The target is a DUF2384 domain-containing protein from a Chloroflexota bacterium.

Target sequence: MSPATAVQSQAVRRLTQVMHDTSIDATGMARILDRDPKTVQRWLRHETEPRWEVREVVLSLNVVLERLAGVIDPASAEDWLFTPVPSLGHERPVELIRDGRARDVLNLIDALSEGVFV

Starting nanobody binder, numbered sequentially along the chain: EVQLQESGGGLVQAGGSLRLSCAASGSSFIIFTMGWYRQAPGKQREVVAVIRFNKREKYVDSVKGRFTISRDNAKNTVYLQMNSLKPEDTAVYYCNVTVMSPYGRHEWGKGTLVTVSS

Predicted starting complex, target first:
Amino acid sequence: MSPATAVQSQAVRRLTQVMHDTSIDATGMARILDRDPKTVQRWLRHETEPRWEVREVVLSLNVVLERLAGVIDPASAEDWLFTPVPSLGHERPVELIRDGRARDVLNLIDALSEGVFV
Amino acid sequence: EVQLQESGGGLVQAGGSLRLSCAASGSSFIIFTMGWYRQAPGKQREVVAVIRFNKREKYVDSVKGRFTISRDNAKNTVYLQMNSLKPEDTAVYYCNVTVMSPYGRHEWGKGTLVTVSS
Repeated sequence: MSPATAVQSQAVRRLTQVMHDTSIDATGMARILDRDPKTVQRWLRHETEPRWEVREVVLSLNVVLERLAGVIDPASAEDWLFTPVPSLGHERPVELIRDGRARDVLNLIDALSEGVFV
Repeated sequence: EVQLQESGGGLVQAGGSLRLSCAASGSSFIIFTMGWYRQAPGKQREVVAVIRFNKREKYVDSVKGRFTISRDNAKNTVYLQMNSLKPEDTAVYYCNVTVMSPYGRHEWGKGTLVTVSS
């Protein structure tokens, strides 16, 4: 398996686990990724792989959702991604992830989770 | 908006125990961290203990081994079991949750008085 193929397979496998842990189904994941649900379903069935641009967003989303799972109720993760955040200029976390700014989202999660101990 | 309902404060002799509880209710809120803070007369409000959704706990050193924080995620309720109470534990104890909302950050209860007599 080539290094590129191994990275693609890992991204979809991690996404499957994250979807299970958060109860986000293929329709919800398609909404987060701004994609057709059938396209996401084909990835999950390993019939196709995400293109490079989408794969980067999927990898970033996996990291964000994995970090979030220990901090809030996992069932609230989808709603959280779509909630505008004042400290981020009222942008939604999902928009930042799509735009390659997942680091800003991770920093927010860390700040919110620590409370006064931060 | 989140509303916090505290209970369990009162007067107790040194060496005694109290259990505080605080239920969070409301709509359209995502809770990160729940916790207890206290403010003694003439002092600034200080953290006592915090607990994340995955039940990871943190304590201020002065209460380690004597106080135990816990949470019931199904009820959005946080508890503080206070054992081996000392007169210096006398304070108003405040429930706090870290939430994501349009106005963000910390939501506070009204406080419950704990008085420890010698």

All structures and binding outcomes here are computational predictions, and none has been measured.

We begin with T33D in the binder's CDR1, where threonine hydrogen-bonds to the backbone of target S113. Carrying this replacement, the binder is predicted to attach less firmly than the starting design. The model finds no reliable bound arrangement, possibly because a negative charge is costly so near target E114.

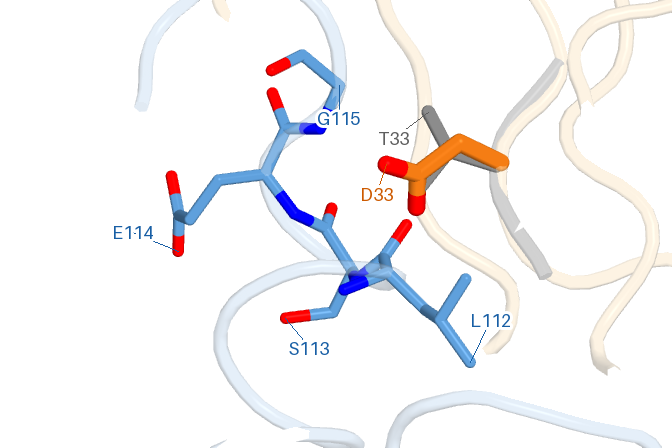
T33D near target L112, S113 and E114, overlaid on the earlier pose, with the old side chain gray, the new one orange and target residues blue. Dashes in these pictures mark polar contacts in a single prediction; the discussion ignores those that don't recur across predictions.

Next is F32N+F53L+S101G. In CDR1, F32 lies against target L68, V71, I72, W80 and L112; in CDR2, F53 covers target V71 through P74; in CDR3, S101 has no lasting contact. The computed verdict is detrimental. Placement becomes uncertain. Losing both aromatic rings is a plausible cause, though the replacements cannot be judged separately.

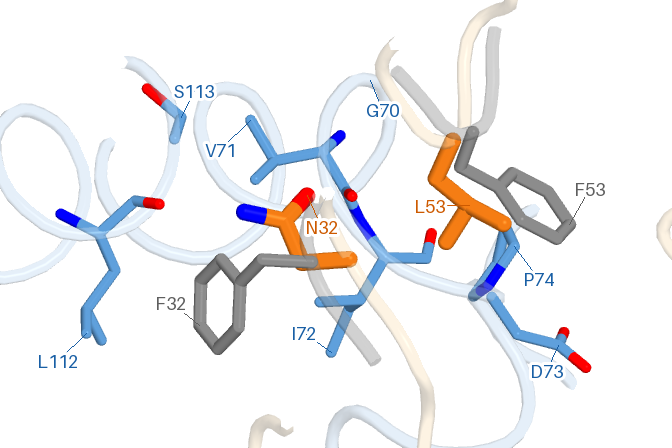
F32N and F53L overlaid on the earlier pose, near target V71, I72, P74 and L112.

Let's talk about T98E in CDR3, where the binder's threonine rests against target L112. It is predicted to hurt binding. No dependable docking emerges, and we can infer that a carboxylate, which needs water or a polar partner, sits poorly against leucine.

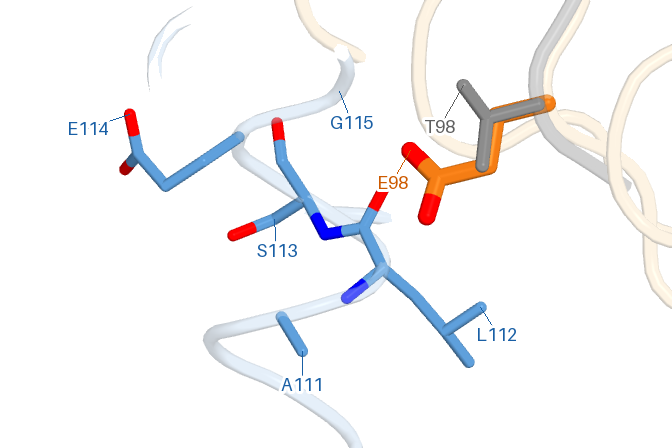
T98E overlaid on the earlier pose, near target L112 through G115.

F53S exchanges the binder ring covering target V71, I72, D73 and P74 for a small hydroxyl side chain. Next to the best design so far, still the starting one, it is predicted to bind worse. Its position on the target is unresolved; serine probably covers too little of this surface.

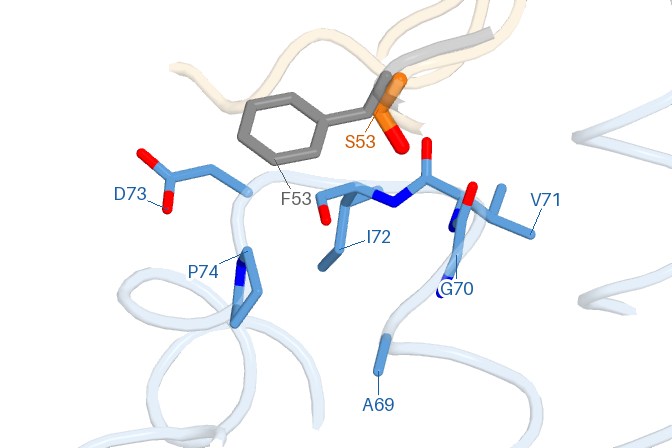
F53S overlaid on the earlier pose, beside target V71 through P74.

K58Y replaces a CDR2 lysine that forms a salt bridge with target E114 and leans on target F117. With it, the binder is expected to grip worse. The model cannot place it reliably. Tyrosine could in principle pack against phenylalanine, but it gives up the positive charge, which may matter more here.

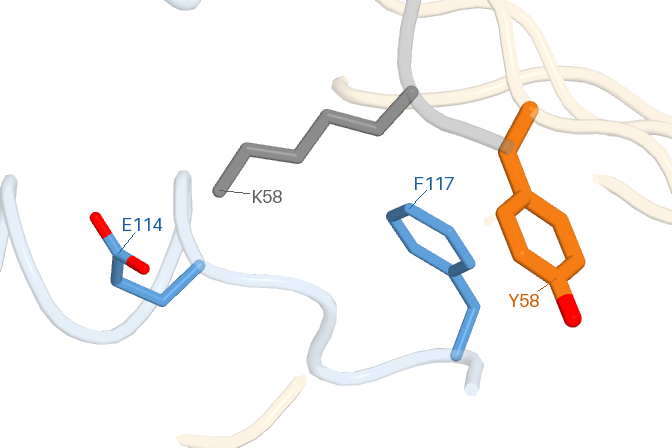
K58Y with target E114 and F117.

F32R puts arginine in place of the binder ring lodged among target L68, V71, I72, W80 and L112. The binder is now predicted to bind less readily. No convincing complex forms in the model, probably because burying a charge among nonpolar side chains is expensive.

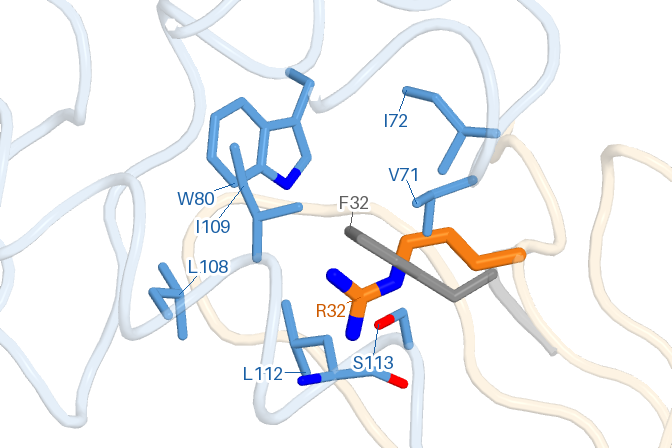
F32R overlaid on the earlier pose, among target V71, I72, W80 and L112.

Consider T33I+R52H+K58R. The binder's T33 bonds to the target's S113 backbone, while R52 and K58 in CDR2 both pair with target E114, and K58 also touches F117. Carrying these, the binder should attach less firmly, by prediction. The binding geometry is left undefined. Isoleucine has no side-chain hydrogen bond to offer and histidine is mostly uncharged, so either could contribute, even though arginine preserves the charge at 58.

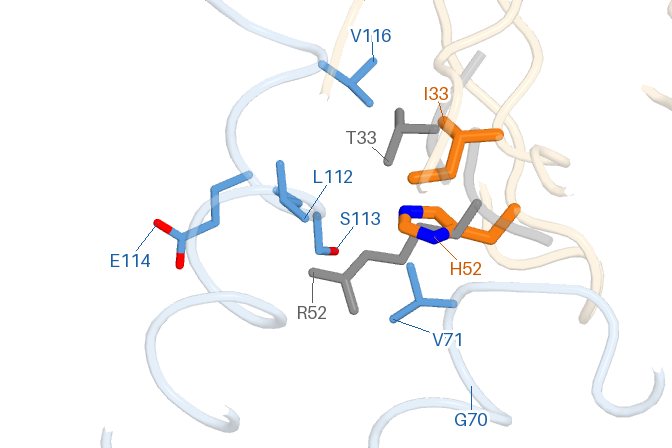
R52H and T33I near target L112, S113, E114 and V116.

F53R brings a long, charged side chain to the binder position lying over target V71 through P74. The computed effect is unfavorable. There is no trustworthy pose. Although target D73 offers an opposite charge, this stretch seems to prefer a flat, nonpolar face.

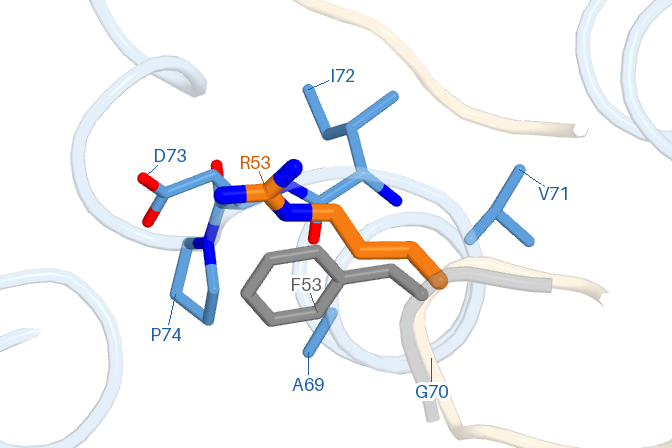
F53R overlaid on the earlier pose, beside target V71 through P74.

Now take M100Q in CDR3, where methionine touches target W80, T83 and V85. It is predicted to help binding, and becomes the best design so far. Glutamine stays against W80 and reaches L112, leaving T83 and V85. It has a similar length with a polar tip, which may suit a partly exposed site, though the contacts alone do not explain the gain.

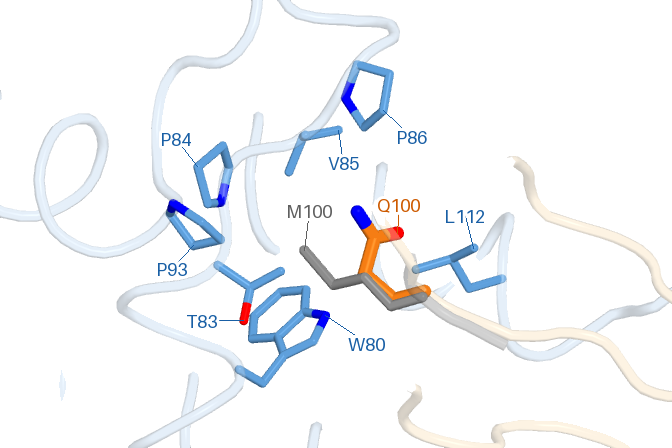
M100Q with target W80, T83, V85 and L112.

On the M100Q background, F32V shrinks the binder side chain that sits among target L68, V71, I72, W80 and L112. Against the best design so far, it is predicted to bind far worse. The model no longer settles on a placement. Valine is nonpolar too, so this site apparently needs the size and shape of the ring as well.

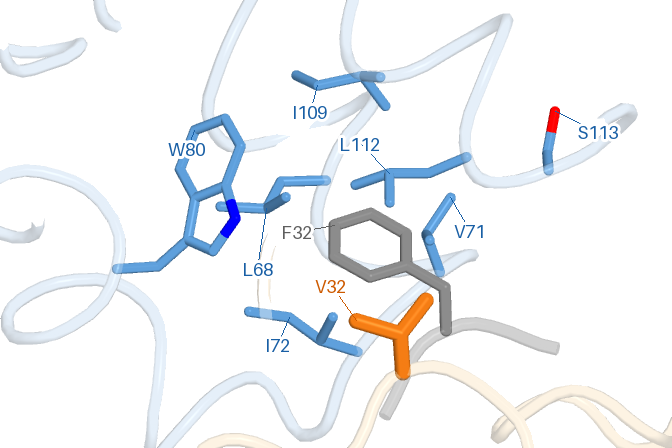
F32V among target L68, V71, I72, W80 and L112.

I30F enlarges a CDR1 residue that at this stage touches target I72, S76, D79 and W80. With it, the modelled binder grips better, and we carry it forward. Phenylalanine keeps S76, D79 and W80 and trades I72 for T83, while binder Q100 picks up target V85. The broader ring probably covers the surface around W80 more fully.

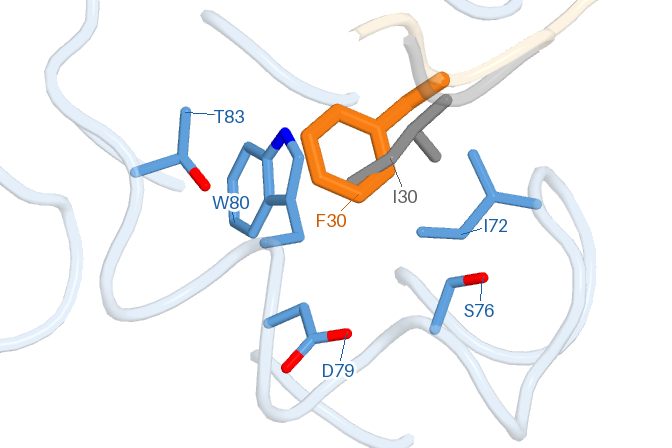
I30F with target I72, S76, D79, W80 and T83.

G104I adds a side chain in CDR3 where glycine makes no consistent target contact. The binder is now expected to bind more readily, so G104I joins M100Q and I30F. Isoleucine meets target L112, and binder Y103 reaches target P86. Meanwhile, binder K58 loses F117, and Q100 loses W80 and V85. The added nonpolar contact, perhaps helped by a stiffer loop, seems to outweigh those losses.

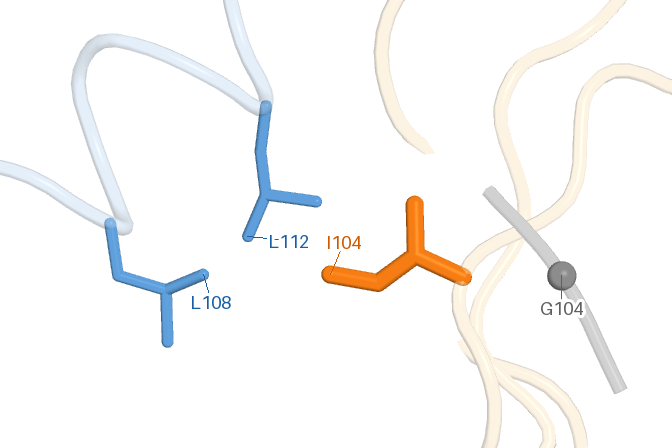
G104I with target L108 and L112.

H106N changes a CDR3 histidine that currently rests on target V116. Carrying it, the binder is predicted to attach about as firmly, and we keep histidine. Asparagine touches V116 too, which suggests that this contact does not require a ring.

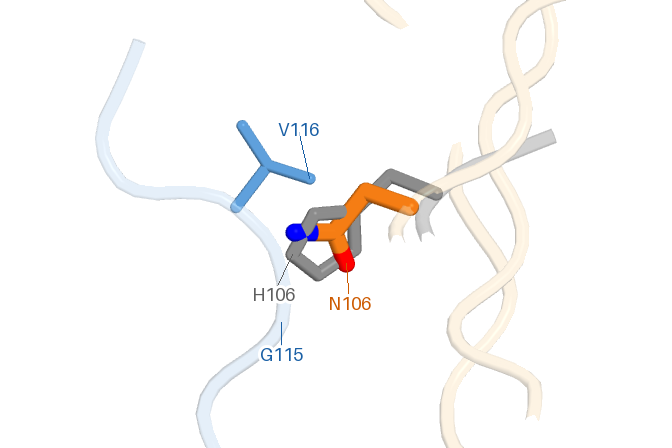
H106N with target G115 and V116.

T33N offers an amide in place of the binder hydroxyl bonded to the target's S113 backbone. The computed verdict is detrimental, and the best design so far stands. Asparagine only grazes target L112 through G115. Binder Y37 loses its hydrogen bond to the V116 backbone and H106 leaves V116, although V47 gains V116 and K58 regains F117. In this setting, the lost hydrogen bonds probably cost more than the new packing returns.

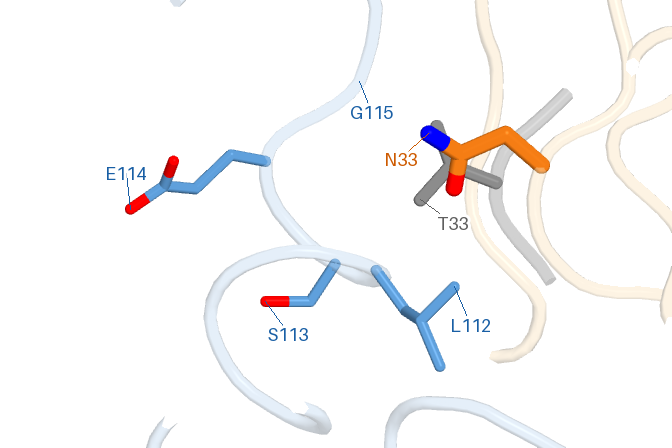
T33N with target L112 through G115.

Let's turn to F53L, which puts an aliphatic side chain where the binder's ring covers target V71 through P74. It is predicted to hurt binding severely. No reliable docking remains. Together with the serine and arginine results, this suggests that the aromatic shape matters beyond simple hydrophobicity.

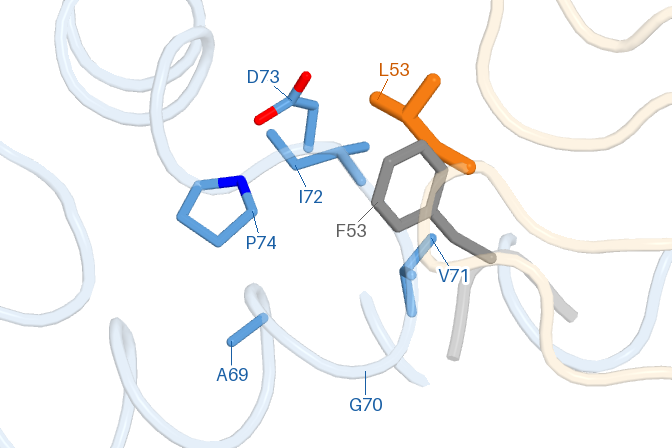
F53L beside target V71 through P74.

R52A+N54S+Y103S shortens side chains in CDR2 and CDR3. Binder R52 now lies against target S113, N54 touches target G70 and shares a backbone hydrogen bond with it, and Y103 rests on target P86. Next to the best design so far, this one is predicted to bind far worse. Its placement is uncertain. Trimming several contacts at once may remove too much support, but we cannot single out a cause.

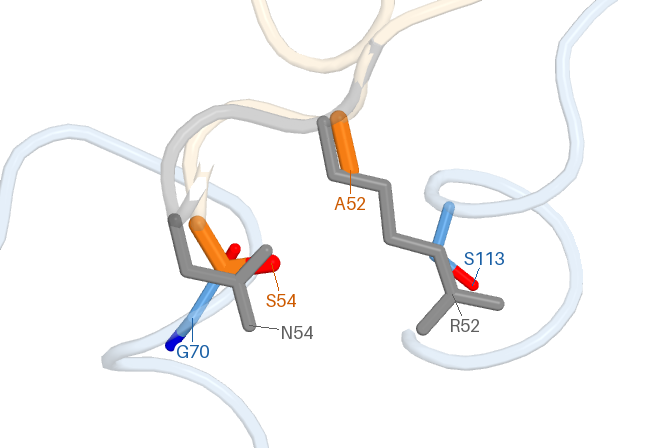
N54S and R52A overlaid on the earlier pose, near target G70 and S113.

In S28I+T33N+T98L, the binder's S28 in CDR1 has no regular target contact, T33 bonds to the target's S113 backbone, and T98 touches target L112. With these, the binder is predicted to grip better, and all are carried forward. I28 still makes no lasting contact, N33 hydrogen-bonds to the L112 backbone, and L98 packs against L112. Binder F53 gains a backbone hydrogen bond with G70 but leaves V71, while Y37 and H106 lose their contacts with V116.

Leucine against leucine is a plausible source of the gain, but nothing isolates it. Recall that T33N alone was unfavorable: its companions may let it find a new bond, or may simply outweigh its cost.

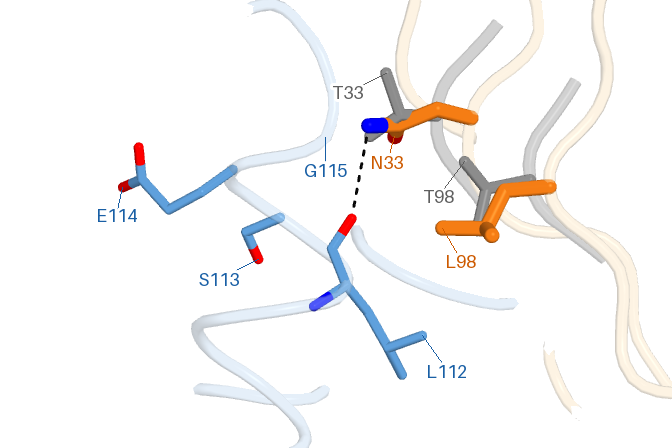
T33N and T98L with target L112 through G115.

From that design comes N33V+F53R+N54L. Binder N33 bonds to the target's L112 backbone, F53 covers target I72, D73 and P74, and both F53 and N54 make backbone hydrogen bonds with target G70, which N54 also touches. The binder is now predicted to bind far less readily, so we keep the previous design. The model gives no dependable complex. F53R was already unfavorable alone, and valine cannot supply N33's side-chain hydrogen bond, but the share of each replacement is unknown.

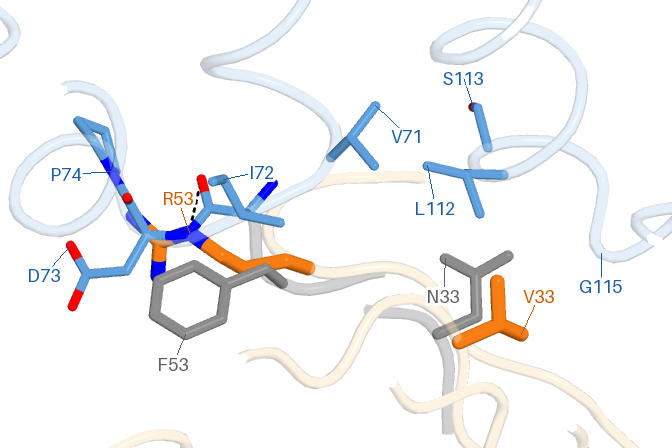
F53R and N33V near target I72, D73, P74 and L112.

The best design overall is S28I+I30F+T33N+T98L+M100Q+G104I. It is predicted to bind far better than the starting nanobody, with moderate confidence in the modelled interface.

Final sequence: EVQLQESGGGLVQAGGSLRLSCAASGSIFFIFNMGWYRQAPGKQREVVAVIRFNKREKYVDSVKGRFTISRDNAKNTVYLQMNSLKPEDTAVYYCNVLVQSPYIRHEWGKGTLVTVSS

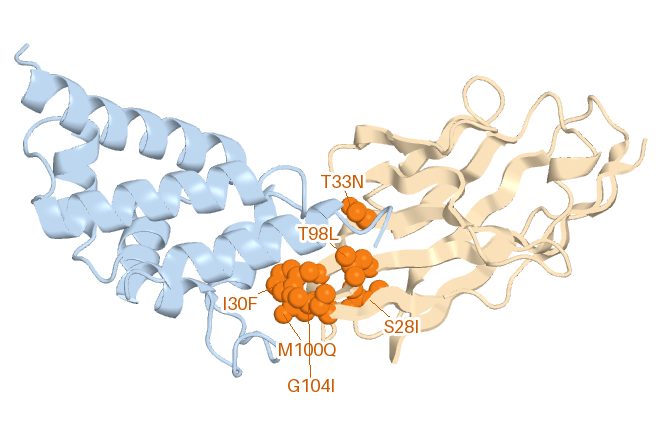
The whole final complex, with the target pale blue, the binder pale orange and side chains that differ from the start shown as orange spheres.

What does this target want? The predictions favor aromatic and other nonpolar side chains at the heart of the interface. Binder F32 fits against target V71, I72 and L112, F53 covers I72 through P74, and F30 spans S76, D79, W80 and T83. Target L112 also receives binder L98 and I104, with I104 reaching L108 as well. Further out, binder Y103 rests on P86, V50 on V116, and V47 and K58 on F117.

The favored polar groups have specific partners. Binder N33 and R52 bond to the target backbone at L112 and S113, Q100 ends up hydrogen-bonded to W80, and the backbone at binder 53 and 54 pairs with G70. Position 33 seems to need a neutral hydrogen-bonding side chain, with the choice depending on its surroundings, while 106 accepts histidine or asparagine.

The predictions argue against smaller or charged replacements for F32 and F53, even nonpolar ones such as valine at 32 or leucine at 53. They also disfavor acidic residues at 33 and 98 and tyrosine in place of K58.